Designing a minibinder against 6-phospho-beta-glucosidase AscB

The chemical problem at this site on bacterial 6-phospho-beta-glucosidase AscB is to satisfy several kinds of surface with one small protein. A strand offers backbone hydrogen bonds, a neighboring helix presents nonpolar side chains, and charged groups lie around them. A 72-residue minibinder must complement these while keeping its own fold. Nothing here comes from experiment: all structures and effects on binding are computational predictions.

Target sequence, which may cover only part of the enzyme: MASFPQGFLWGGALAANQSEGAYLEGGKGLTTVDTLPHGAHRLPVKLGLEKRFTLREDEFYPSHQAIDFYHRYKEDIALMAEMGFSVFRTSIAWSRLFPRGDEQQPNPQGIAFYRSLFEECKKHGIEPLVTLCHFDVPMHLVMEYGSWRNRKMVDFFSHYARTALKLLTAW

Starting binder: GLLVVVEPQRDDNGDKYFPVTVYIDDDDDDDEDEEILEIMLDILKKFIEMQDESNGTYVVTEKSSDEVDEFF

A model of the two together, with the target as the first chain:
């Protein structure tokens, strides 16, 4: 009798910054991951040894297109269903919901994207397992507030989290 | 760092609820990161407030850093 560990289901796992692409479409804001280049500068930028607030023409940014899940999610979810997946792990990108990160109201296009994504999962009997993580930060919060050393980030992240949880639970 | 995982579940009656696991990386012994840790703990308090407001829809659990590295 083969069994899988509790909480681990057969399914795909995609992080938003590794899969969605469309890094400025739908009103999405620039994030700290969007400015991580491929190559020799990636680790120095990730570690804060090089500051990167803007994009450079001579660099490749893997997250900008990724596998284009932002546009292809219906096909990908249908394929997961045909393969017998019952769970799909993904994330909700902070800057799709709050392009600057300090807004009171979420970005309607970001809301619409994630609502459609979760409805597509439900259509195929696939449960979304959602992650929220701290390191994919709206660049505006970095530039205006100094990121995680500013206590206002508690309110900004919590507001994003509350919005994301409502999306997950509304359907 | 801080990682939040939400895994929809169904109870014995078939009703949906949402376990929310908050992972906080506390293996940081560096004093210069204590401000960041305090901010992450205050975020956990916000999730506990969300749990209380949810009337059982969200069930919040904190876990230590043992599994945080798998998500970063």
């Amino acid at each position: 009798m083969a069994s899988f560990p509790q909480g681990f289901l057969w399914g795909g796992a995609l992080a938003a910054n590794q899969s969605e692409g469309a890094y400025l479409e739908g009103g999405k804001g620039l994030t700290t991951v969007d400015t991580l280049p491929h190559g020799a500068h990636r680790l120095p930028v990730k570690l804060g040894l090089e500051k990167r607030f803007t994009l450079r023409e001579d660099e490749f940014y893997p997250s900008h297109q990724a596998i284009d899940f932002y546009h292809r999610y219906k096909e990908d979810i249908a394929l997961m269903a045909e393969m017998g997946f019952s769970v799909f792990r993904t994330s909700i990108a902070w800057s799709r919901l709050f392009p600057r990160g300090d807004e009171q109201q979420p970005n309607p296009q970001g809301i619409a994207f994630y609502r459609s994504l979760f409805e597509e999962c439900k259509k195929h009997g696939i449960e979304p397992l959602v992650t929220l993580c701290h390191f994919d930060v709206p660049m505006h919060l970095v530039m205006e507030y100094g990121s995680w050393r500013n206590r206002k980030m508690v309110d900004f992240f919590s507001h994003y989290a509350r919005t994301a949880l409502k999306l997950l639970t509304a359907w | 760092g801080l990682l939040v995982v939400v895994e929809p579940q169904r109870d014995d009656n078939g009703d949906k609820y949402f376990p929310v696991t908050v992972y906080i990386d506390d293996d940081d012994d560096d004093d210069e990161d204590e401000e960041i840790l305090e901010i992450m703990l205050d975020i956990l308090k916000k999730f506990i407030e969300m749990q209380d407001e949810s009337n059982g829809t969200y069930v919040v659990t904190e876990k230590s850093s043992d599994e945080v590295d798998e998500f970063f």

In the starting model, the binder's first strand pairs with the target through backbone hydrogen bonds to V130, L132 and H134. The binder's helix lies across target W148 and the target helix running from R151 to T169. Every change is made to the binder, and each design is built from and compared with the incumbent, the best design so far.

Design 1. Computed against the incumbent, L3N, K16R and I39V together are negative for binding, and none is kept. In the binder's first strand, L3 rests against target C133, whereas the polar N3 finds no lasting partner, and the adjacent L2 loses its backbone pairing with target H134. In the third strand, R16 preserves the salt bridge to target E127 and adds contact with W171. In the helix, the shorter V39 no longer reaches target R149. A loosened strand end is a plausible cause, but the three effects cannot be separated here.

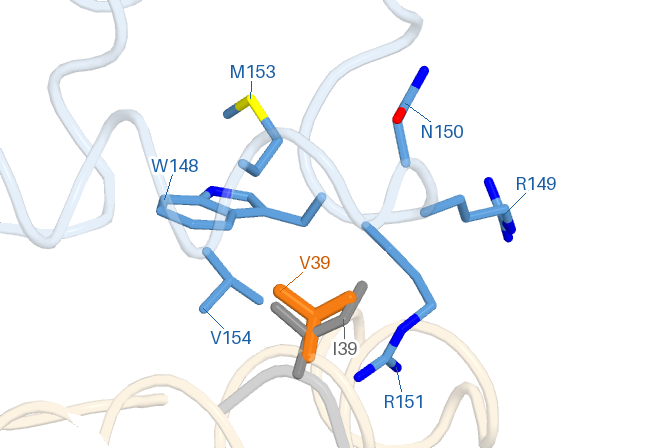
The I39V change beside target W148, R149, R151 and V154, with the old side chain in gray, the new one in orange and target residues in blue. The close-ups each come from a single predicted structure, whose polar contacts are dashed; a bond that most other predictions lack is treated as absent in the text.

Design 2. K16R, D33N and E38Q appear neutral for predicted binding, so the incumbent stays. Binder R16 retains the salt bridge to target E127, lies against W171 and donates a hydrogen bond to its backbone. Removing the charge from binder loop residue D33 costs a salt bridge to target R149, while helix position 38 only grazes target R151 as either glutamate or glutamine. The gain and loss may cancel, or both may be small.

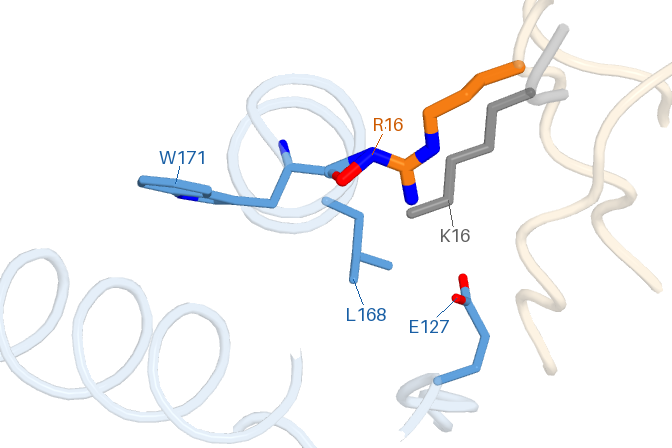
The K16R change with target E127, L168 and W171.

Design 3. The variant carrying L3N, D29P and K46E is predicted to bind far more weakly than the incumbent and is set aside. It cannot be placed reliably on the target, so only the old contacts are informative. Binder L3 touches target C133, and loop residue D29 has no regular partner. Binder K46, in the helix, lies along target V154 and S158 and pairs with D155. Glutamate there would replace attraction with repulsion, a likely penalty on top of any from the other two changes.

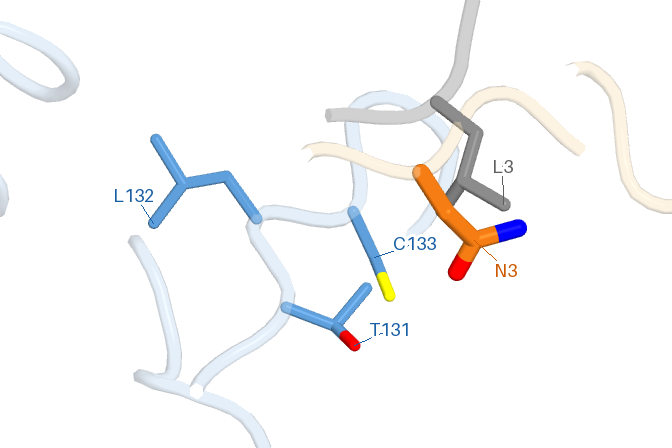
The L3N change with target T131, L132 and C133.

Design 4. In the calculations, G1A, E32L and K46G are strongly negative for binding, and the incumbent stands. Again no dependable complex emerges. In the incumbent, terminal G1 just brushes target H134, and loop residue E32 hydrogen-bonds to target R149 through its backbone. Glycine at binder position 46 removes the side chain that serves target V154, D155 and S158, and it also tends to destabilize helices. Two unfavorable designs now share the loss of K46, although neither isolates it.

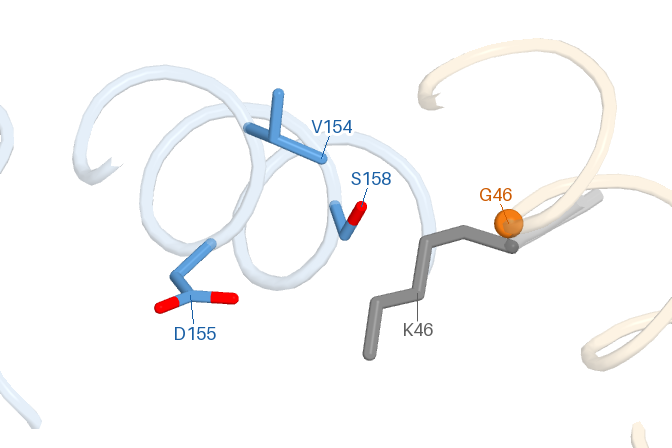
The K46G change with target V154, D155 and S158.

Design 5. F72Q appears to leave predicted binding unchanged and is not adopted. The binder's last residue gives up its contact with target F135, and the glutamine makes no persistent replacement. Elsewhere, binder L3 exchanges target C133 for T131. Since an aromatic ring can be removed without evident cost, this terminal contact probably contributes little.

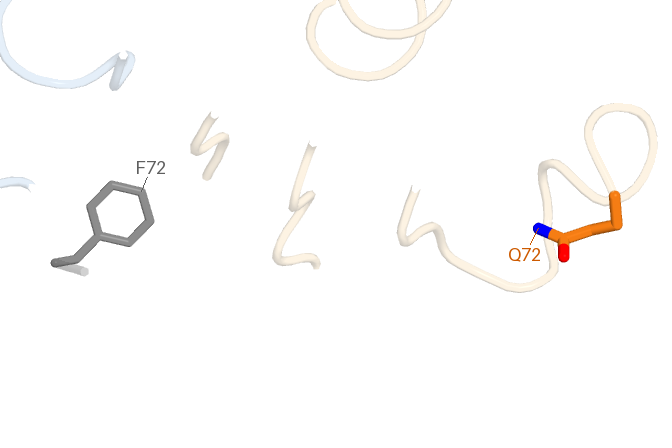
The F72Q change, with the old binder laid onto the new pose and no target residue close enough to draw.

Design 6. With G1A, L2Q and I43K, modelled binding is far weaker than the incumbent's, and the changes are discarded. No credible binding arrangement is found. In the incumbent, G1 contributes only a glancing contact, but L2 hydrogen-bonds to target H134 and sets its side chain against F157. Binder I43 meets the same ring from the helix, along with target W148 and V154. Putting an amide and a charge into this nonpolar cluster would be expected to cost hydration without offering compensating partners.

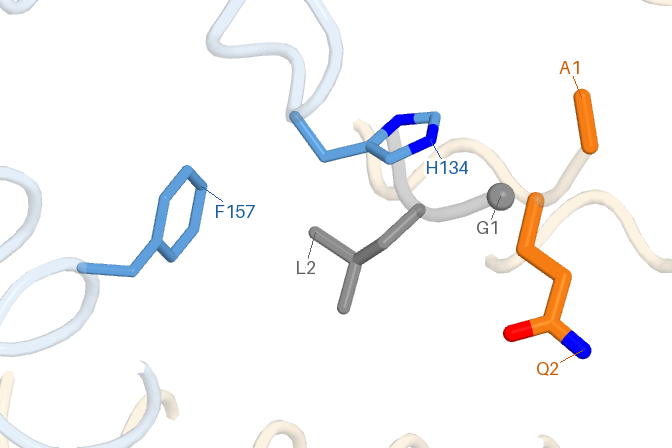
The L2Q and G1A changes near target H134 and F157, with the variant laid onto the earlier design's pose.

Design 7. Computed against the incumbent, V6A, K16R and M40Y are positive for binding, and this design becomes the new incumbent. Binder A6 keeps the backbone pairing with target V130 but gives up valine's contacts with L165 and L168, while binder V4 gains contact with target F157. R16 trades the salt bridge to target E127 for packing and a backbone hydrogen bond at W171. In the helix, M40 touches target H134 and W148, whereas Y40 in this model touches only W148. A smaller residue may let the strand settle differently, and tyrosine may suit the tryptophan surface, but the gain belongs to the three changes as a set.

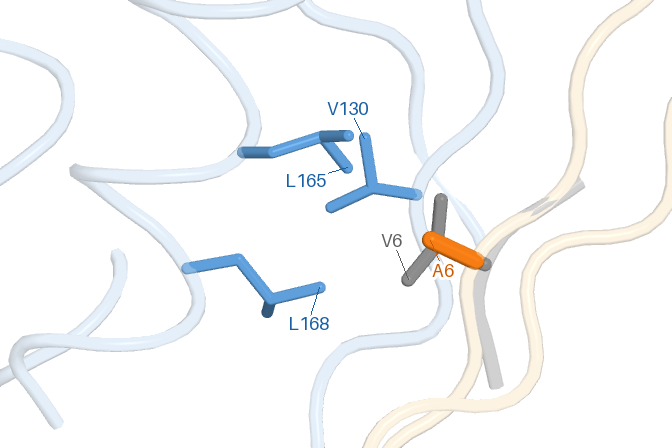
The V6A change with target V130, L165 and L168.

Design 8. I39V alone appears neutral for predicted binding and is not retained. One carbon shorter, this binder helix residue still covers target W148, R151 and V154 but loses R149. Binder R16 also slips away from target W171. Either branched side chain seems adequate at position 39. By inference, L3N becomes the likeliest liability in design 1, though that design has a different parent.

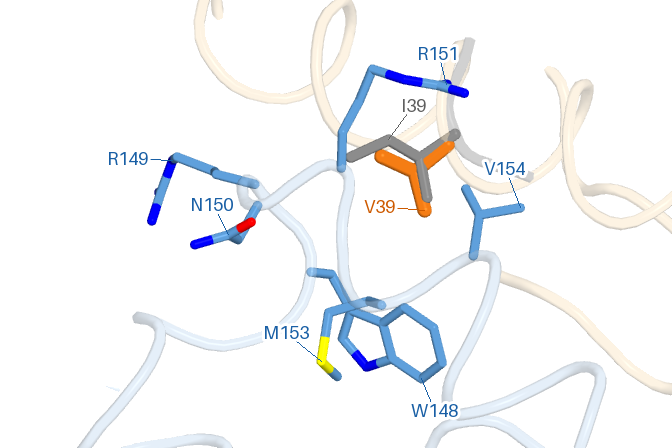
The I39V change with target W148, R149, R151 and V154.

Design 9. The E7D, E35K and Y58F variant is predicted to bind on a par with the incumbent, which stays. Binder D7 touches target L129 as glutamate does, and F58, in the fourth strand, still covers target L165 and T169, suggesting that the tyrosine hydroxyl is dispensable. Reversing the charge at helix position 35 removes a salt bridge to target R149. Binder P8 gains contact with target L168, while R16 loses W171 and M50 loses S158. For a second time, a salt bridge to R149 disappears without a net penalty.

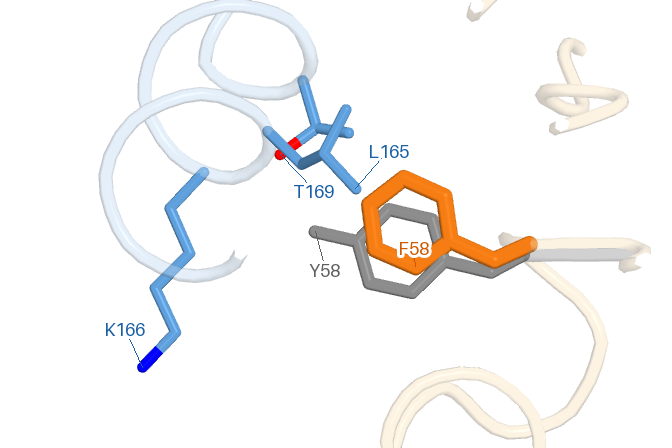
The Y58F change with target L165, K166 and T169.

Design 10. The computed effect of M50D is negative for binding, so methionine stays. In the binder helix, M50 lies against target S158 and R162. Aspartate replaces this packing with a salt bridge to R162, but binder E53 loses its own bridge to that arginine, and binder F47 loses contact with target F157. The new ion pair thus seems merely to displace an existing one while sacrificing nonpolar contact.

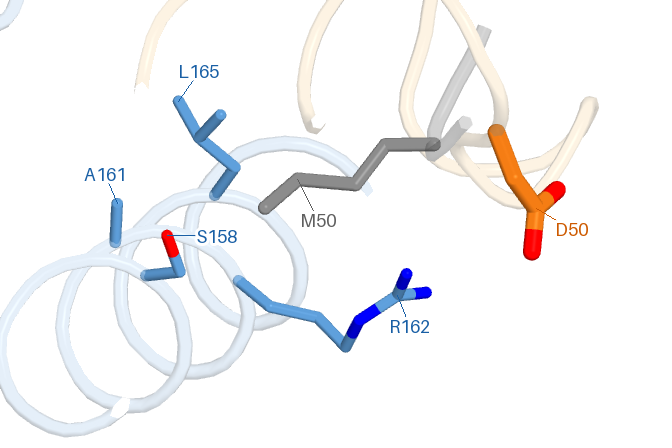
The M50D change with target S158, A161, R162 and L165.

Design 11. Q9S appears to boost predicted binding and is carried forward in the new incumbent. Position 9 lies in the binder's second strand, and neither glutamine nor serine makes a sustained contact with the target. The contacts do not explain this result, though an effect on the binder's own conformation is possible.

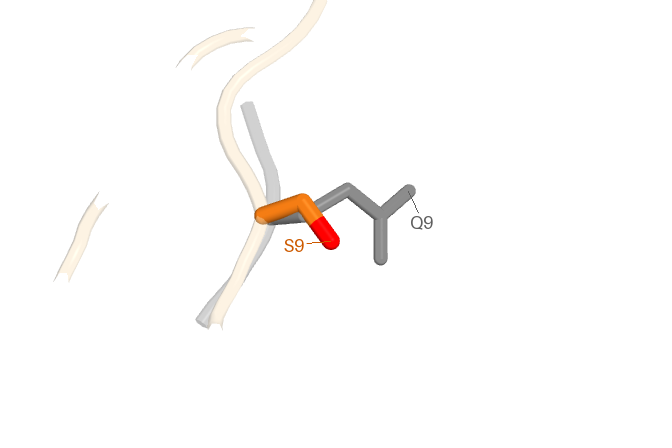
The Q9S change, with no target residue close enough to draw.

Design 12. Combining E7D, E53K and S65K gives far weaker predicted binding than the incumbent's, and all three are dropped. The model no longer settles on a trustworthy complex. In the incumbent, E7 touches target L129 and sits near the like-charged E127, E53 pairs with target R162, and loop residue S65 has no regular partner. Because E7D is tolerated in design 9, suspicion falls mainly on E53K, which would set a positive charge beside the arginine. An indirect effect of S65K remains possible.

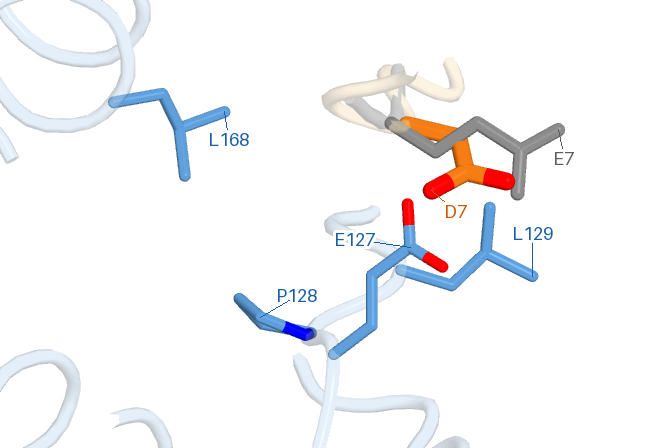
The E7D change with target E127, P128, L129 and L168.

Design 13. Relative to the incumbent, L2A, M50F and F72Q are computed to be strongly negative for binding and are rejected. This variant also lacks a reliable placement. Alanine could keep the backbone hydrogen bonds of binder L2 to target H134 but would probably fall short of F157. A rigid ring at binder position 50 may fit poorly where flexible methionine follows target S158 and R162. Binder F72 touches target W10 in the incumbent, but its replacement is neutral in design 5, making the other two changes likelier causes.

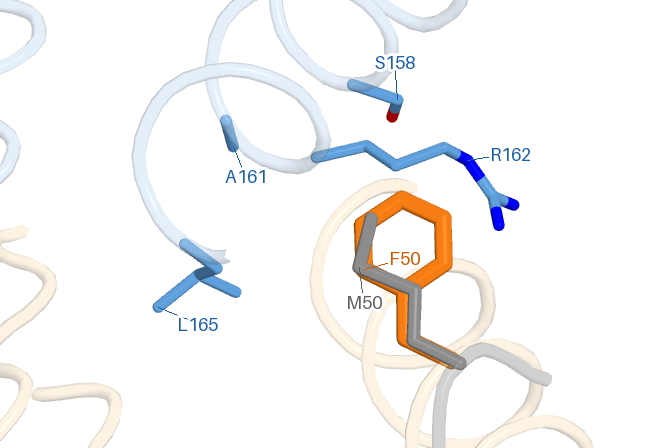
The M50F change with target S158, A161, R162 and L165.

Design 14. F47L appears to compromise predicted binding, so phenylalanine stays. From the binder helix, its ring spans target F157, A161 and L165, whereas leucine loses the first and only skims the other two. Binder R16 and D30 gain salt bridges to target E127 and R149, respectively. Binder M50 moves from target S158 to L165, and P8 loses target W171. The added ion pairs apparently cannot make up for an underfilled hydrophobic patch.

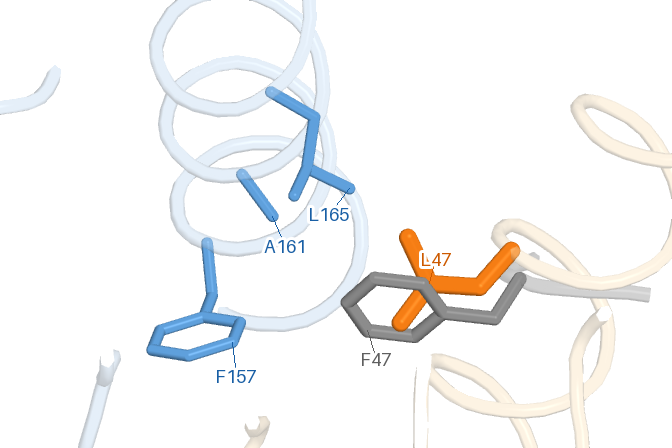
The F47L change with target F157, A161 and L165.

Design 15. The G56P variant is modelled as binding far more weakly than the incumbent and is not kept. Glycine in this binder loop has no lasting target contact, and proline gains one with T169. However, binder P8, F47 and M50 lose their contacts with target W171, F157 and S158, respectively. Glycine permits backbone angles that proline forbids, so the change probably distorts the loop between the helix and fourth strand, with effects across the interface.

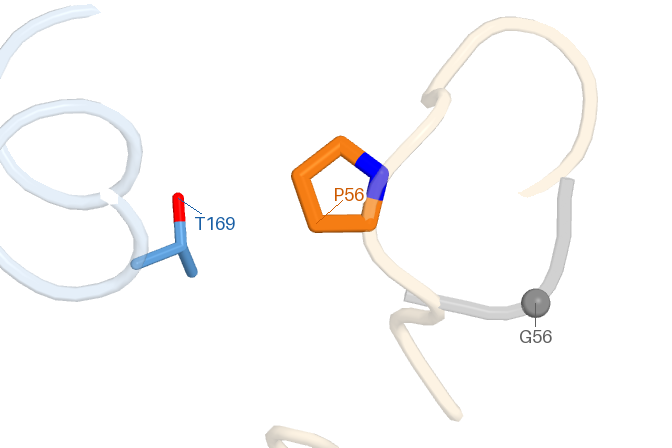
The G56P change beside target T169, with the old binder laid onto the new pose.

Design 16. V4H, V20P and D27L are predicted to weaken binding greatly, leaving the incumbent in place. No convincing bound structure results. In the incumbent, V4 pairs with the backbone of target L132 and packs against L132 and F157, V20 in the third strand touches target L165, and loop residue D27 has no steady partner. Histidine would bring a larger, polar ring into a nonpolar space, and proline would remove a backbone hydrogen-bond donor from a strand. Either could account for the loss.

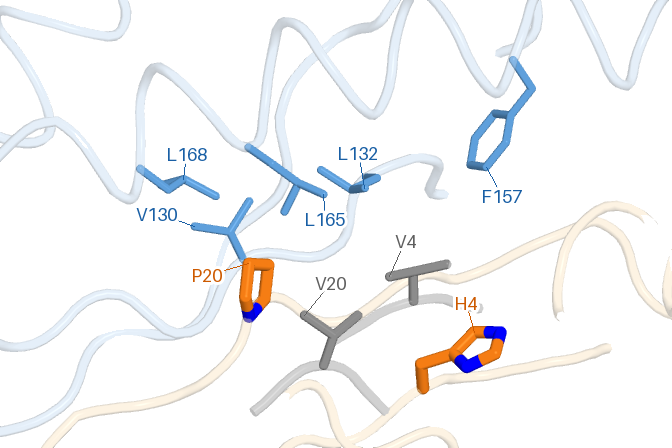
The V4H and V20P changes with target V130, L132, F157, L165 and L168.

The best design overall is design 11, which carries V6A, Q9S, K16R and M40Y and is predicted to bind better than the starting binder. Its interface is modelled with confidence. In this model Y40 touches both target H134 and W148, while R16 shows no steady target contact.

Final binder: GLLVVAEPSRDDNGDRYFPVTVYIDDDDDDDEDEEILEIYLDILKKFIEMQDESNGTYVVTEKSSDEVDEFF

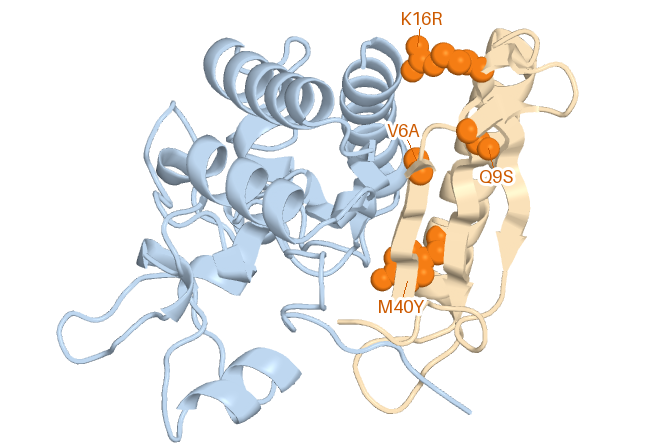
The final complex, with the target in pale blue, the binder in pale orange and the side chains that differ from the start as orange spheres.

The predictions favor a binder that pairs its first strand with target V130, L132 and H134 and covers the adjacent hydrophobic surface. Nonpolar side chains at binder positions 2, 4 and 43 converge on target F157, and leucine seems preferable to asparagine at position 3. The clearest side-chain preferences, each from a single change, are phenylalanine over leucine at 47 and methionine over aspartate at 50. Position 39 accepts isoleucine or valine, and position 58 appears to accept either tyrosine or phenylalanine. Alanine at 6, arginine at 16 and tyrosine at 40 are favored as a group, and serine at 9 for reasons the contacts do not reveal.

Among the charges, the predictions favor keeping binder K46 opposite target D155 and binder E53 opposite target R162, although that evidence comes from combined changes. Individual salt bridges to target R149 and the binder's terminal phenylalanine seem to matter less. The changes to avoid are proline in place of binder G56, probably proline within a strand, polar groups in the hydrophobic cluster, and new ion pairs gained at the expense of packing.